The target is a STAS domain-containing protein from Streptomyces: MPPSYEPLHVEIVSLRDHVLVRVRGELDCDTGPDLFATLAPLAHHRVELDFSQVHFMDSTGLNILRSQRRASRQAGGDLCLRLYTPPVRRVLDVTRTFDYLTAPCDA

The starting binder is a nanobody, numbered sequentially along its chain: QVQLQESGGGLVQAGGSLRLSCAASGRTSSILDIGWFRQAPGKEREFVAAISWSTGRTNYADSVKGRFTISRDNAKNTVYLQMNSLKPEDTAVYYCAAFVVQSDETITIYWGQGTQVTVSS

Predicted complex (target, then binder):
Amino acid sequence: MPPSYEPLHVEIVSLRDHVLVRVRGELDCDTGPDLFATLAPLAHHRVELDFSQVHFMDSTGLNILRSQRRASRQAGGDLCLRLYTPPVRRVLDVTRTFDYLTAPCDA
Amino acid sequence: QVQLQESGGGLVQAGGSLRLSCAASGRTSSILDIGWFRQAPGKEREFVAAISWSTGRTNYADSVKGRFTISRDNAKNTVYLQMNSLKPEDTAVYYCAAFVVQSDETITIYWGQGTQVTVSS
């Protein structure tokens, strides 16, 4: 059977002192621009990412996360990865970005 | 429900200036941020600038820093994008988008219909 592809779904929740962004599906060069378009305007917020439903991520997705965390800190906010899956964890481990991206906001 | 109306696009020579407007109506008290995006033919939609509705904090894409300024007039429920030192590379349809907090605390993004900006060399 051919592999199933899900579009990227992004849910944004405004909480008392931060924004929660829940992402579901696959994060790659086709879906990454939609995630970036969502995150970029939120740079001055404290954003926590829930990737517990992200079943695939490539280098495009990783680059978006790294660059957005830097941009958010420069804008007076922050962005951190709270929850993730084994495929996502593997990418973070291989690229040695796990500590950087999972460090709590305000670190 | 929030509705957005862009205006101010047009044809301008390189080095010139334009001011885009994004007028918001409806449940504007629920707006968290308004941002500008642009899309040139055959390219991905690109973030340009955003402003917080309540605090006025701004952020910009690197490609426009120092040339573009986003501002707001909350009395008129309108956000402006002042575009200076325009380049042919700035040619695109410009969209405003409102990030609106819903009653269940989720955020919905409402898009305007877009306004064309064409920068001639």

All structures and effects described here come from a computational model and have not been checked by experiment.

The first mutant combines Leu32Lys in CDR1 with Val101Asn in CDR3. In the starting design, Leu32 rests against the target's His45 and Val101 against its Ser14. Predicted affinity decreases sharply, and the model finds no convincing placement for the nanobody. Both substitutions trade a greasy side chain for a polar one, and lysine may be unwelcome beside a histidine, but either could be responsible. The starting design remains the reference, the best design so far.

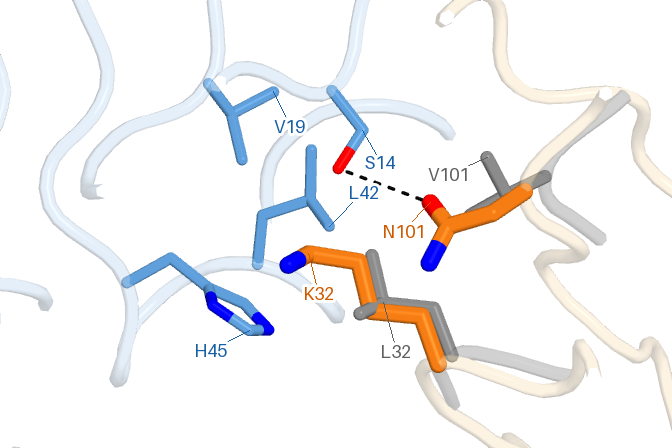
Leu32Lys and Val101Asn near the target's Ser14, Val19, Leu42 and His45, with old side chains gray, new ones orange and target residues blue. Throughout, dashed lines are the polar contacts of just the one model drawn; a bond that most other predictions lack is treated as absent in the text.

Next, Asp33Tyr in CDR1 is paired with Ile109Leu in CDR3. Asp33 hydrogen-bonds to His44 and His45 in a target loop, while Ile109 only grazes the target's Ile12. This mutant ranks far worse and is dropped. Its binding mode is uncertain too. Replacing a small hydrogen-bonding acid with a bulky ring is the likelier cause, though it is not tested alone.

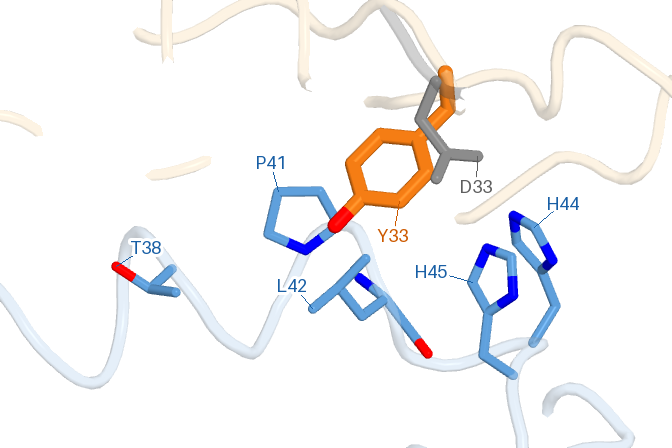
Asp33Tyr, overlaid on the earlier pose, near the target's Pro41, Leu42, His44 and His45.

Leu32Phe by itself changes the CDR1 residue that leans on the target's His45. Predicted affinity increases, making this the new reference. Phe32 keeps the His45 contact and also reaches Val19 on a target strand, so the larger ring probably covers hydrophobic surface that leucine leaves open.

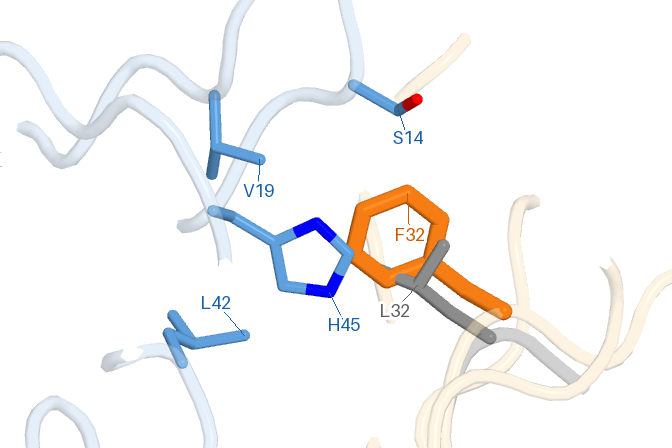
Leu32Phe with the target's Ser14, Val19, Leu42 and His45.

Phe99Tyr and Val101Arg come together in CDR3. Phe99 nestles among the target's Ile12, Pro41 and Leu42, and Val101 touches Ser14. The result is a better predicted binder, and both substitutions are carried forward. Tyr99 preserves the ring's packing and adds a hydrogen bond to the backbone of the target's Thr38, while Arg101 both lies against Ser14 and hydrogen-bonds to it. Each seems to add a polar interaction without giving up packing, but their contributions cannot be separated.

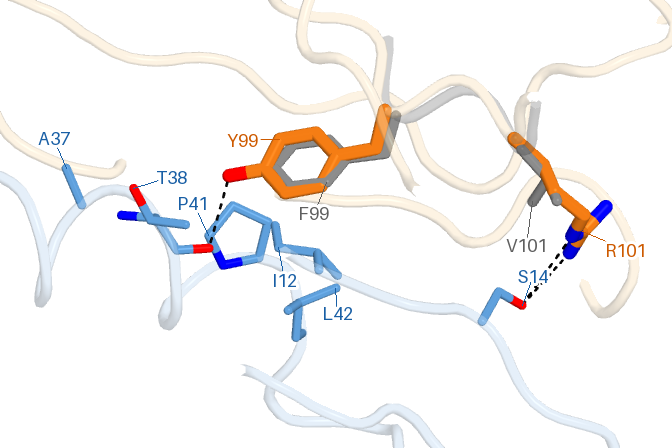
Phe99Tyr and Val101Arg with the target's Ile12, Ser14, Thr38, Pro41 and Leu42.

Asp33Asn swaps an acid for an amide in CDR1, where the reference has a hydrogen bond to the target's His45. Predicted affinity falls steeply, so Asp33 stays. Asn33 bonds instead to the target's His44 and Pro41 backbone, and the binder's Asn59 gains a bond to the backbone of Ala40. Evidently extra hydrogen bonds do not guarantee improvement. Since the two side chains are nearly the same size, the likely loss is the carboxylate, a strong acceptor that would suit histidines especially well if they carry some positive charge.

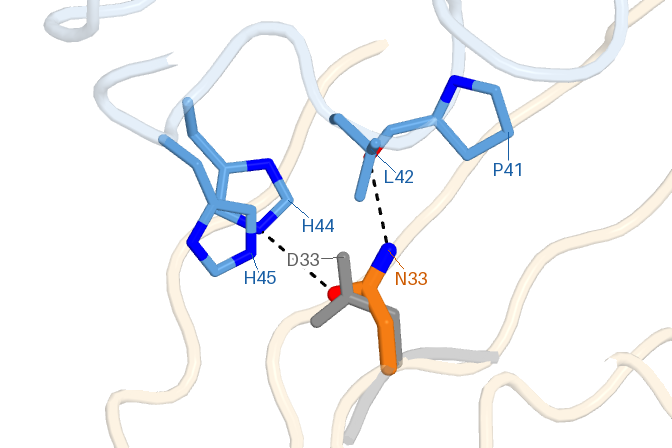
Asp33Asn beside the target's Pro41, Leu42, His44 and His45.

Ile51Thr alters a CDR2 residue that only brushes the target's His44. The mutant ranks about level with the reference and is not adopted. Thr51 has no persistent contact with the target, which suggests that the original touch contributes little.

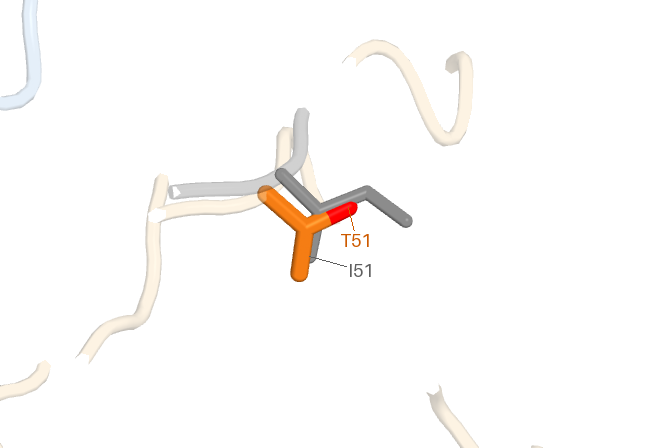
Ile51Thr, with no target residue near enough to be drawn.

The next mutant carries Asp33Trp, Arg57Lys and Ile107Leu. Asp33 bonds to the target's His45, and Arg57 in CDR2 lies against His44. Ile107 in CDR3 pairs backbone to backbone with the target's Ile12 and packs against Ile12 and Ser14. This is a much poorer predicted binder and is discarded. The model cannot settle on a pose. Tryptophan is the main suspect, given the other results at position 33, although the two milder substitutions may contribute.

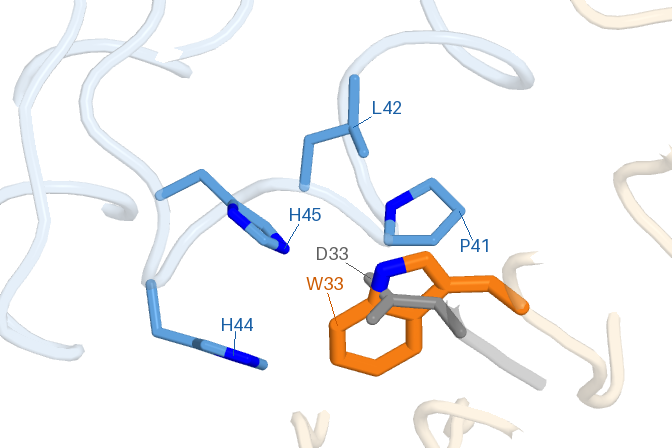
Asp33Trp beside the target's Pro41, Leu42, His44 and His45.

Trp53Val in CDR2 is combined with the reversions Tyr99Phe and Arg101Val. Trp53 has no lasting target contact, whereas Tyr99 and Arg101 hydrogen-bond to the target's Thr38 backbone and Ser14, respectively. The mutant ranks far below the reference, which stands. Phe99 and Val101 still pack in the same places, but those hydrogen bonds are gone, a plausible reason for the drop. Val53 makes no steady contact either, though an indirect effect is possible.

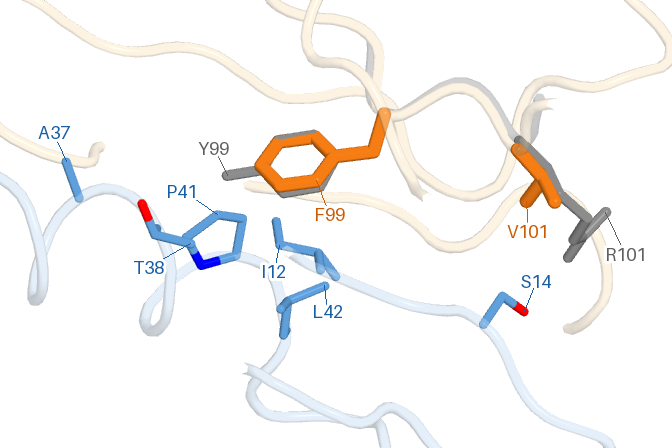
Tyr99Phe and Arg101Val with the target's Ile12, Ser14, Thr38, Pro41 and Leu42.

Tyr99Phe and Arg101Val appear again, now with Ser52Ala, at a CDR2 position that sits against the target's His44. Predicted affinity decreases greatly, and nothing is kept. Ala52 makes a hydrogen bond to His44 through its backbone, but this apparently cannot offset the missing bonds to Thr38 and Ser14.

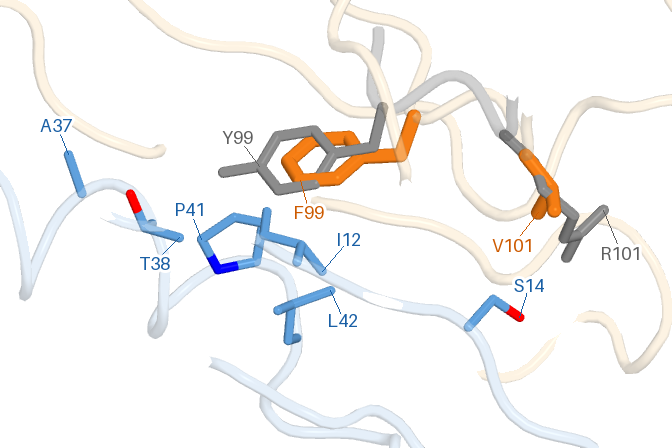
Tyr99Phe and Arg101Val near the target's Ile12, Ser14, Thr38, Pro41 and Leu42.

Another mutant joins Tyr99Phe and Arg101Val to Glu105Gly. Glu105, in CDR3, forms a main-chain hydrogen bond with the main chain of the target's Ser14. This one also ranks far worse and is set aside. Gly105 keeps that bond, though it may make the loop floppier. The same large loss with three different accompanying substitutions points to the shared reversions, without revealing whether Tyr99 or Arg101 matters more.

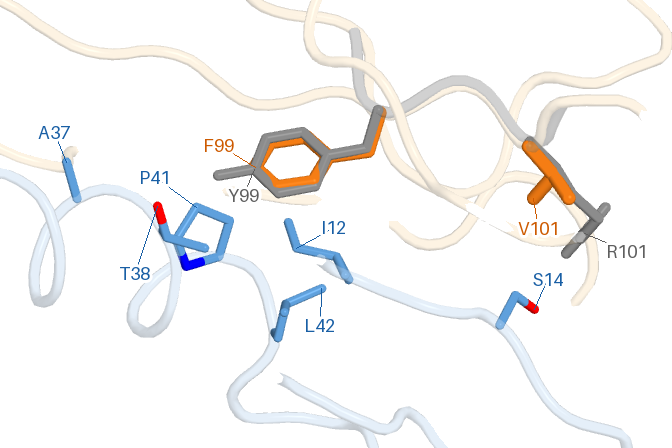
The Tyr99Phe and Arg101Val reversions beside the target's Ile12, Ser14, Thr38, Pro41 and Leu42.

Glu105His and Ile107Val change the CDR3 residues that pair with the target strand at Ser14 and Ile12. Predicted affinity is essentially unchanged, and so is the reference. Both backbone pairings survive and Val107 packs where isoleucine does, although the binder's Phe32 loses touch with the target's Val19. Pairing through the main chain probably leaves some freedom in the side chains.

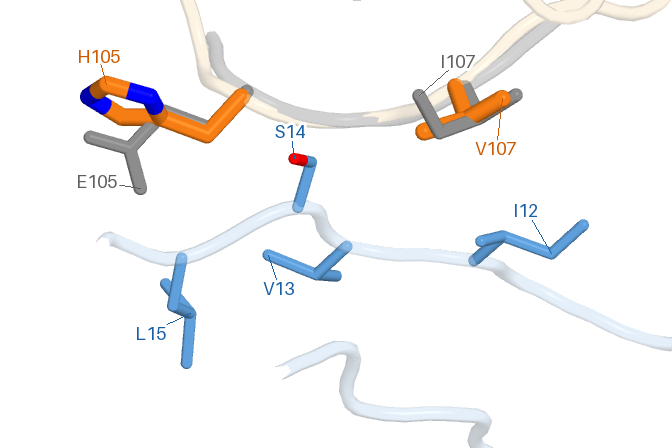
Glu105His and Ile107Val along the target's Ile12, Val13, Ser14 and Leu15.

Arg57Lys and Thr58Asn in CDR2 are then tried with Glu105Asn. Arg57 lies against the target's His44, Thr58 just reaches it, and Glu105 pairs with the Ser14 backbone. This mutant ranks better and becomes the reference. Lys57 and Asn105 retain their predecessors' contacts, Asn58 lightly touches the target's His44 and Ala75, and the binder's Asn59 gains a hydrogen bond to the backbone of Ala40. CDR2 may be seated more favorably, but these small differences do not single out a cause.

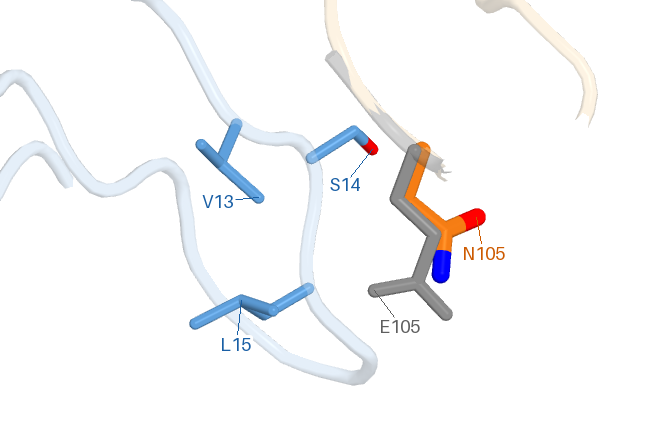
Glu105Asn beside the target's Val13, Ser14 and Leu15.

Lys57Arg restores the original CDR2 residue at the contact with the target's His44. The ranking hardly moves, so Lys57 is retained. Arg57 still meets His44 and adds a hydrogen bond to the backbone of the target's Gly76, with no evident benefit. Either long, basic side chain seems to serve, implying that the previous gain owes more to position 58, position 105 or both.

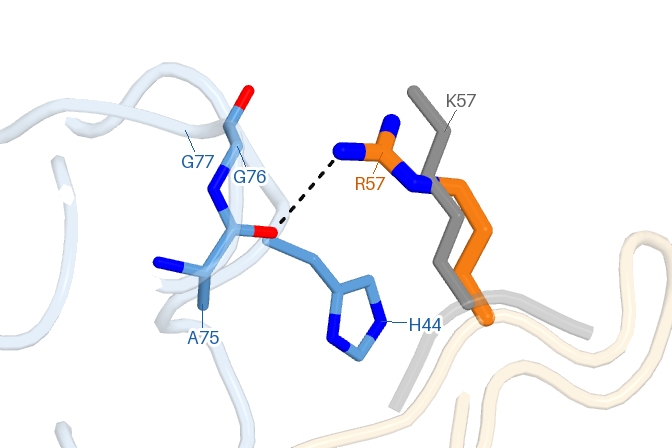
Lys57Arg with the target's His44, Ala75, Gly76 and Gly77.

Ala50Gln enlarges a CDR2 residue that sits against the target's Pro41. The mutant is a far poorer predicted binder and is rejected. Gln50 still touches Pro41, but the whole nanobody shifts. Its Phe37 picks up the target's Phe36, and its Asn59 and Tyr99 bond to the backbones of Pro41 and Ala37. Meanwhile, Phe32 loses Val19 and His45, and Asp33 loses its bond to His45. There is probably too little room for glutamine, and accommodating it pulls CDR1 off its site.

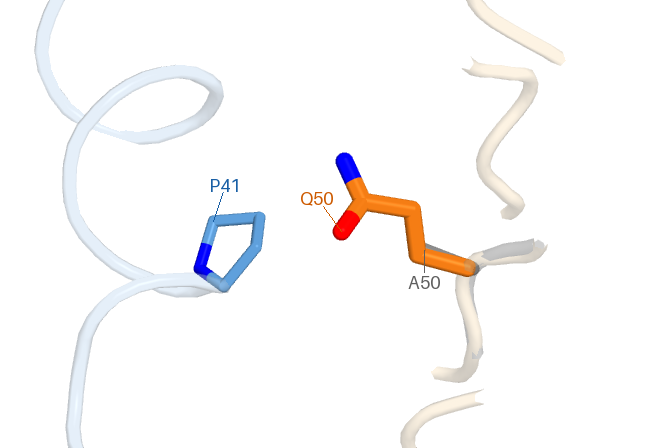
Ala50Gln at the target's Pro41, with the old binder overlaid on the new pose.

Asn58Thr is paired with Asn105Gly. Asn58 skims the target's His44 and Ala75, and Asn105 bonds to the Ser14 backbone. Predicted affinity drops markedly, leaving the reference in place. Thr58 has no consistent target contact, while Gly105 keeps the backbone bond, so the contacts explain little of so large a loss. Glycine may make the paired segment of CDR3 harder to hold in shape, but it is never tested alone.

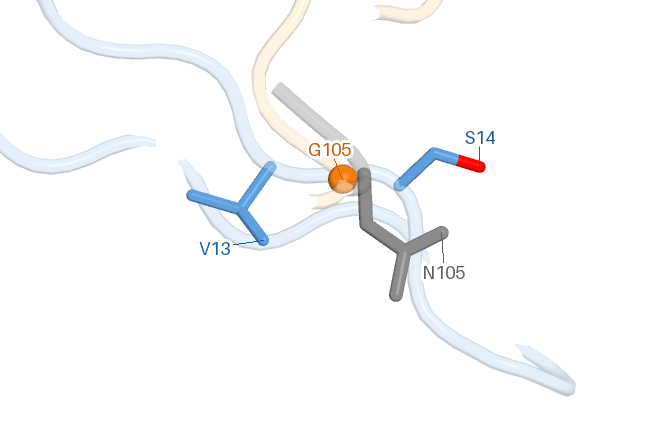
Asn105Gly beside the target's Val13 and Ser14.

Phe32Tyr and Tyr99Asp change two aromatic contacts. Phe32 covers the target's Val19 and His45, and Tyr99 sits among Ile12, Pro41 and Leu42 while bonding to the Thr38 backbone. The mutant ranks much worse and is not kept. No reliable pose emerges. Aspartate would remove the ring and put a charge into a hydrophobic patch, which is likely costly and obscures any effect of the hydroxyl at position 32.

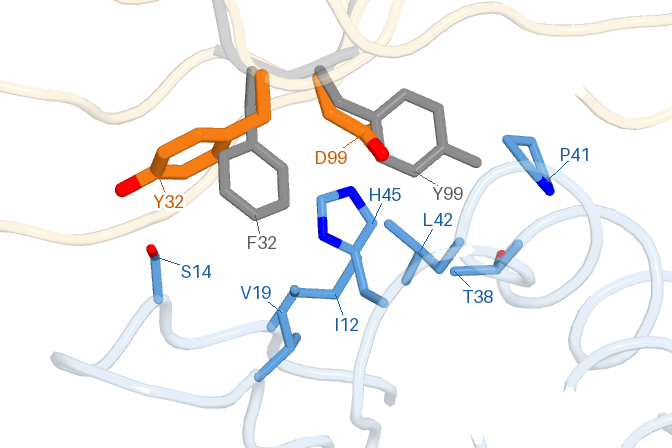
Tyr99Asp and Phe32Tyr, overlaid on the earlier pose, near the target's Ile12, Val19, Thr38, Pro41, Leu42 and His45.

Phe32Asn, Arg101His and Asn105Leu are made together. Phe32 packs against the target's Val19 and His45, Arg101 bonds to Ser14, and Asn105 pairs with the Ser14 backbone. Predicted affinity decreases, and the reference holds. Asn32 gives up the ring's packing for a hydrogen bond to Ser14, His101 only just reaches that serine, and Leu105 preserves the backbone pairing. The losses at positions 32 and 101 are the likeliest explanation.

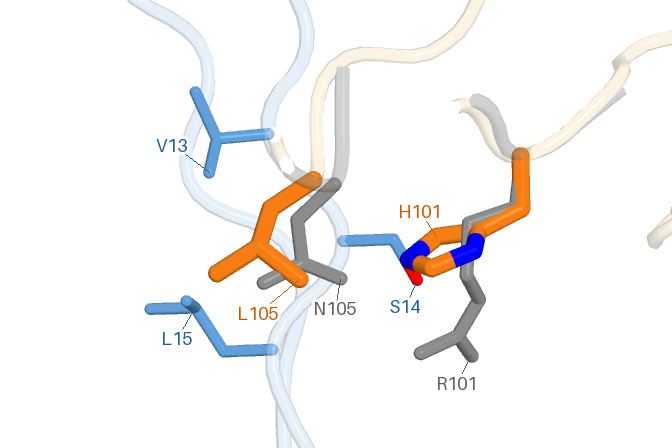
Asn105Leu and Arg101His along the target's Val13, Ser14 and Leu15.

The best design overall carries Leu32Phe, Arg57Lys, Thr58Asn, Phe99Tyr, Val101Arg and Glu105Asn. It ranks far better than the starting nanobody, and its interface is predicted with confidence: QVQLQESGGGLVQAGGSLRLSCAASGRTSSIFDIGWFRQAPGKEREFVAAISWSTGKNNYADSVKGRFTISRDNAKNTVYLQMNSLKPEDTAVYYCAAYVRQSDNTITIYWGQGTQVTVSS

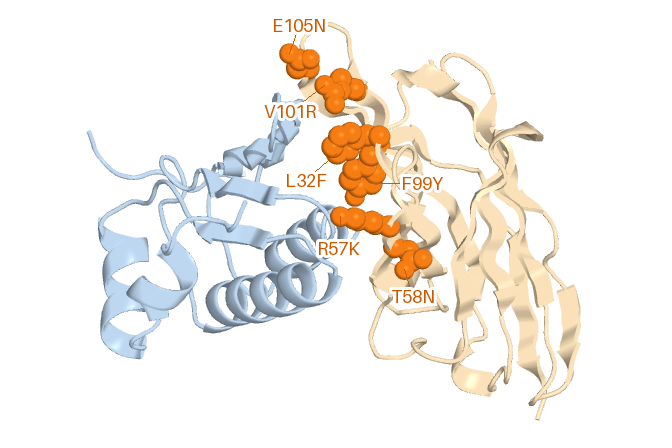
The final complex, with the target pale blue, the binder pale orange and side chains that differ from the start shown as orange spheres.

The predictions favor a binder that grips both the target's loop from Pro41 to His45 and its strand from Ile12 to Ser14. At the loop, they favor Asp33 facing the histidines, Phe32 bridging His45 and Val19, and a small residue such as Ala50 against Pro41. Lysine or arginine at binder position 57 can cover His44, and the best design has Asn58 alongside it and Asn59 bonded to His44 and the Ala40 backbone. The framework residues Phe37 and Phe47, never varied, also pack around the target's Pro41.

In CDR3, the model prefers Tyr99 and Arg101 as a pair, with the tyrosine filling the patch between Ile12, Pro41 and Leu42 and bonding to the Thr38 backbone, and the arginine bonding to Ser14. Binder positions 105 and 107 pair with the target strand through their backbones and allow some variety, with asparagine at 105 in the best design and isoleucine or valine at 107.

The clearest things to avoid are losing the acid at position 33 and adding bulk at position 50. On weaker evidence from combined substitutions, the predictions also disfavor lysine or asparagine at 32, aspartate at 99 and glycine at 105.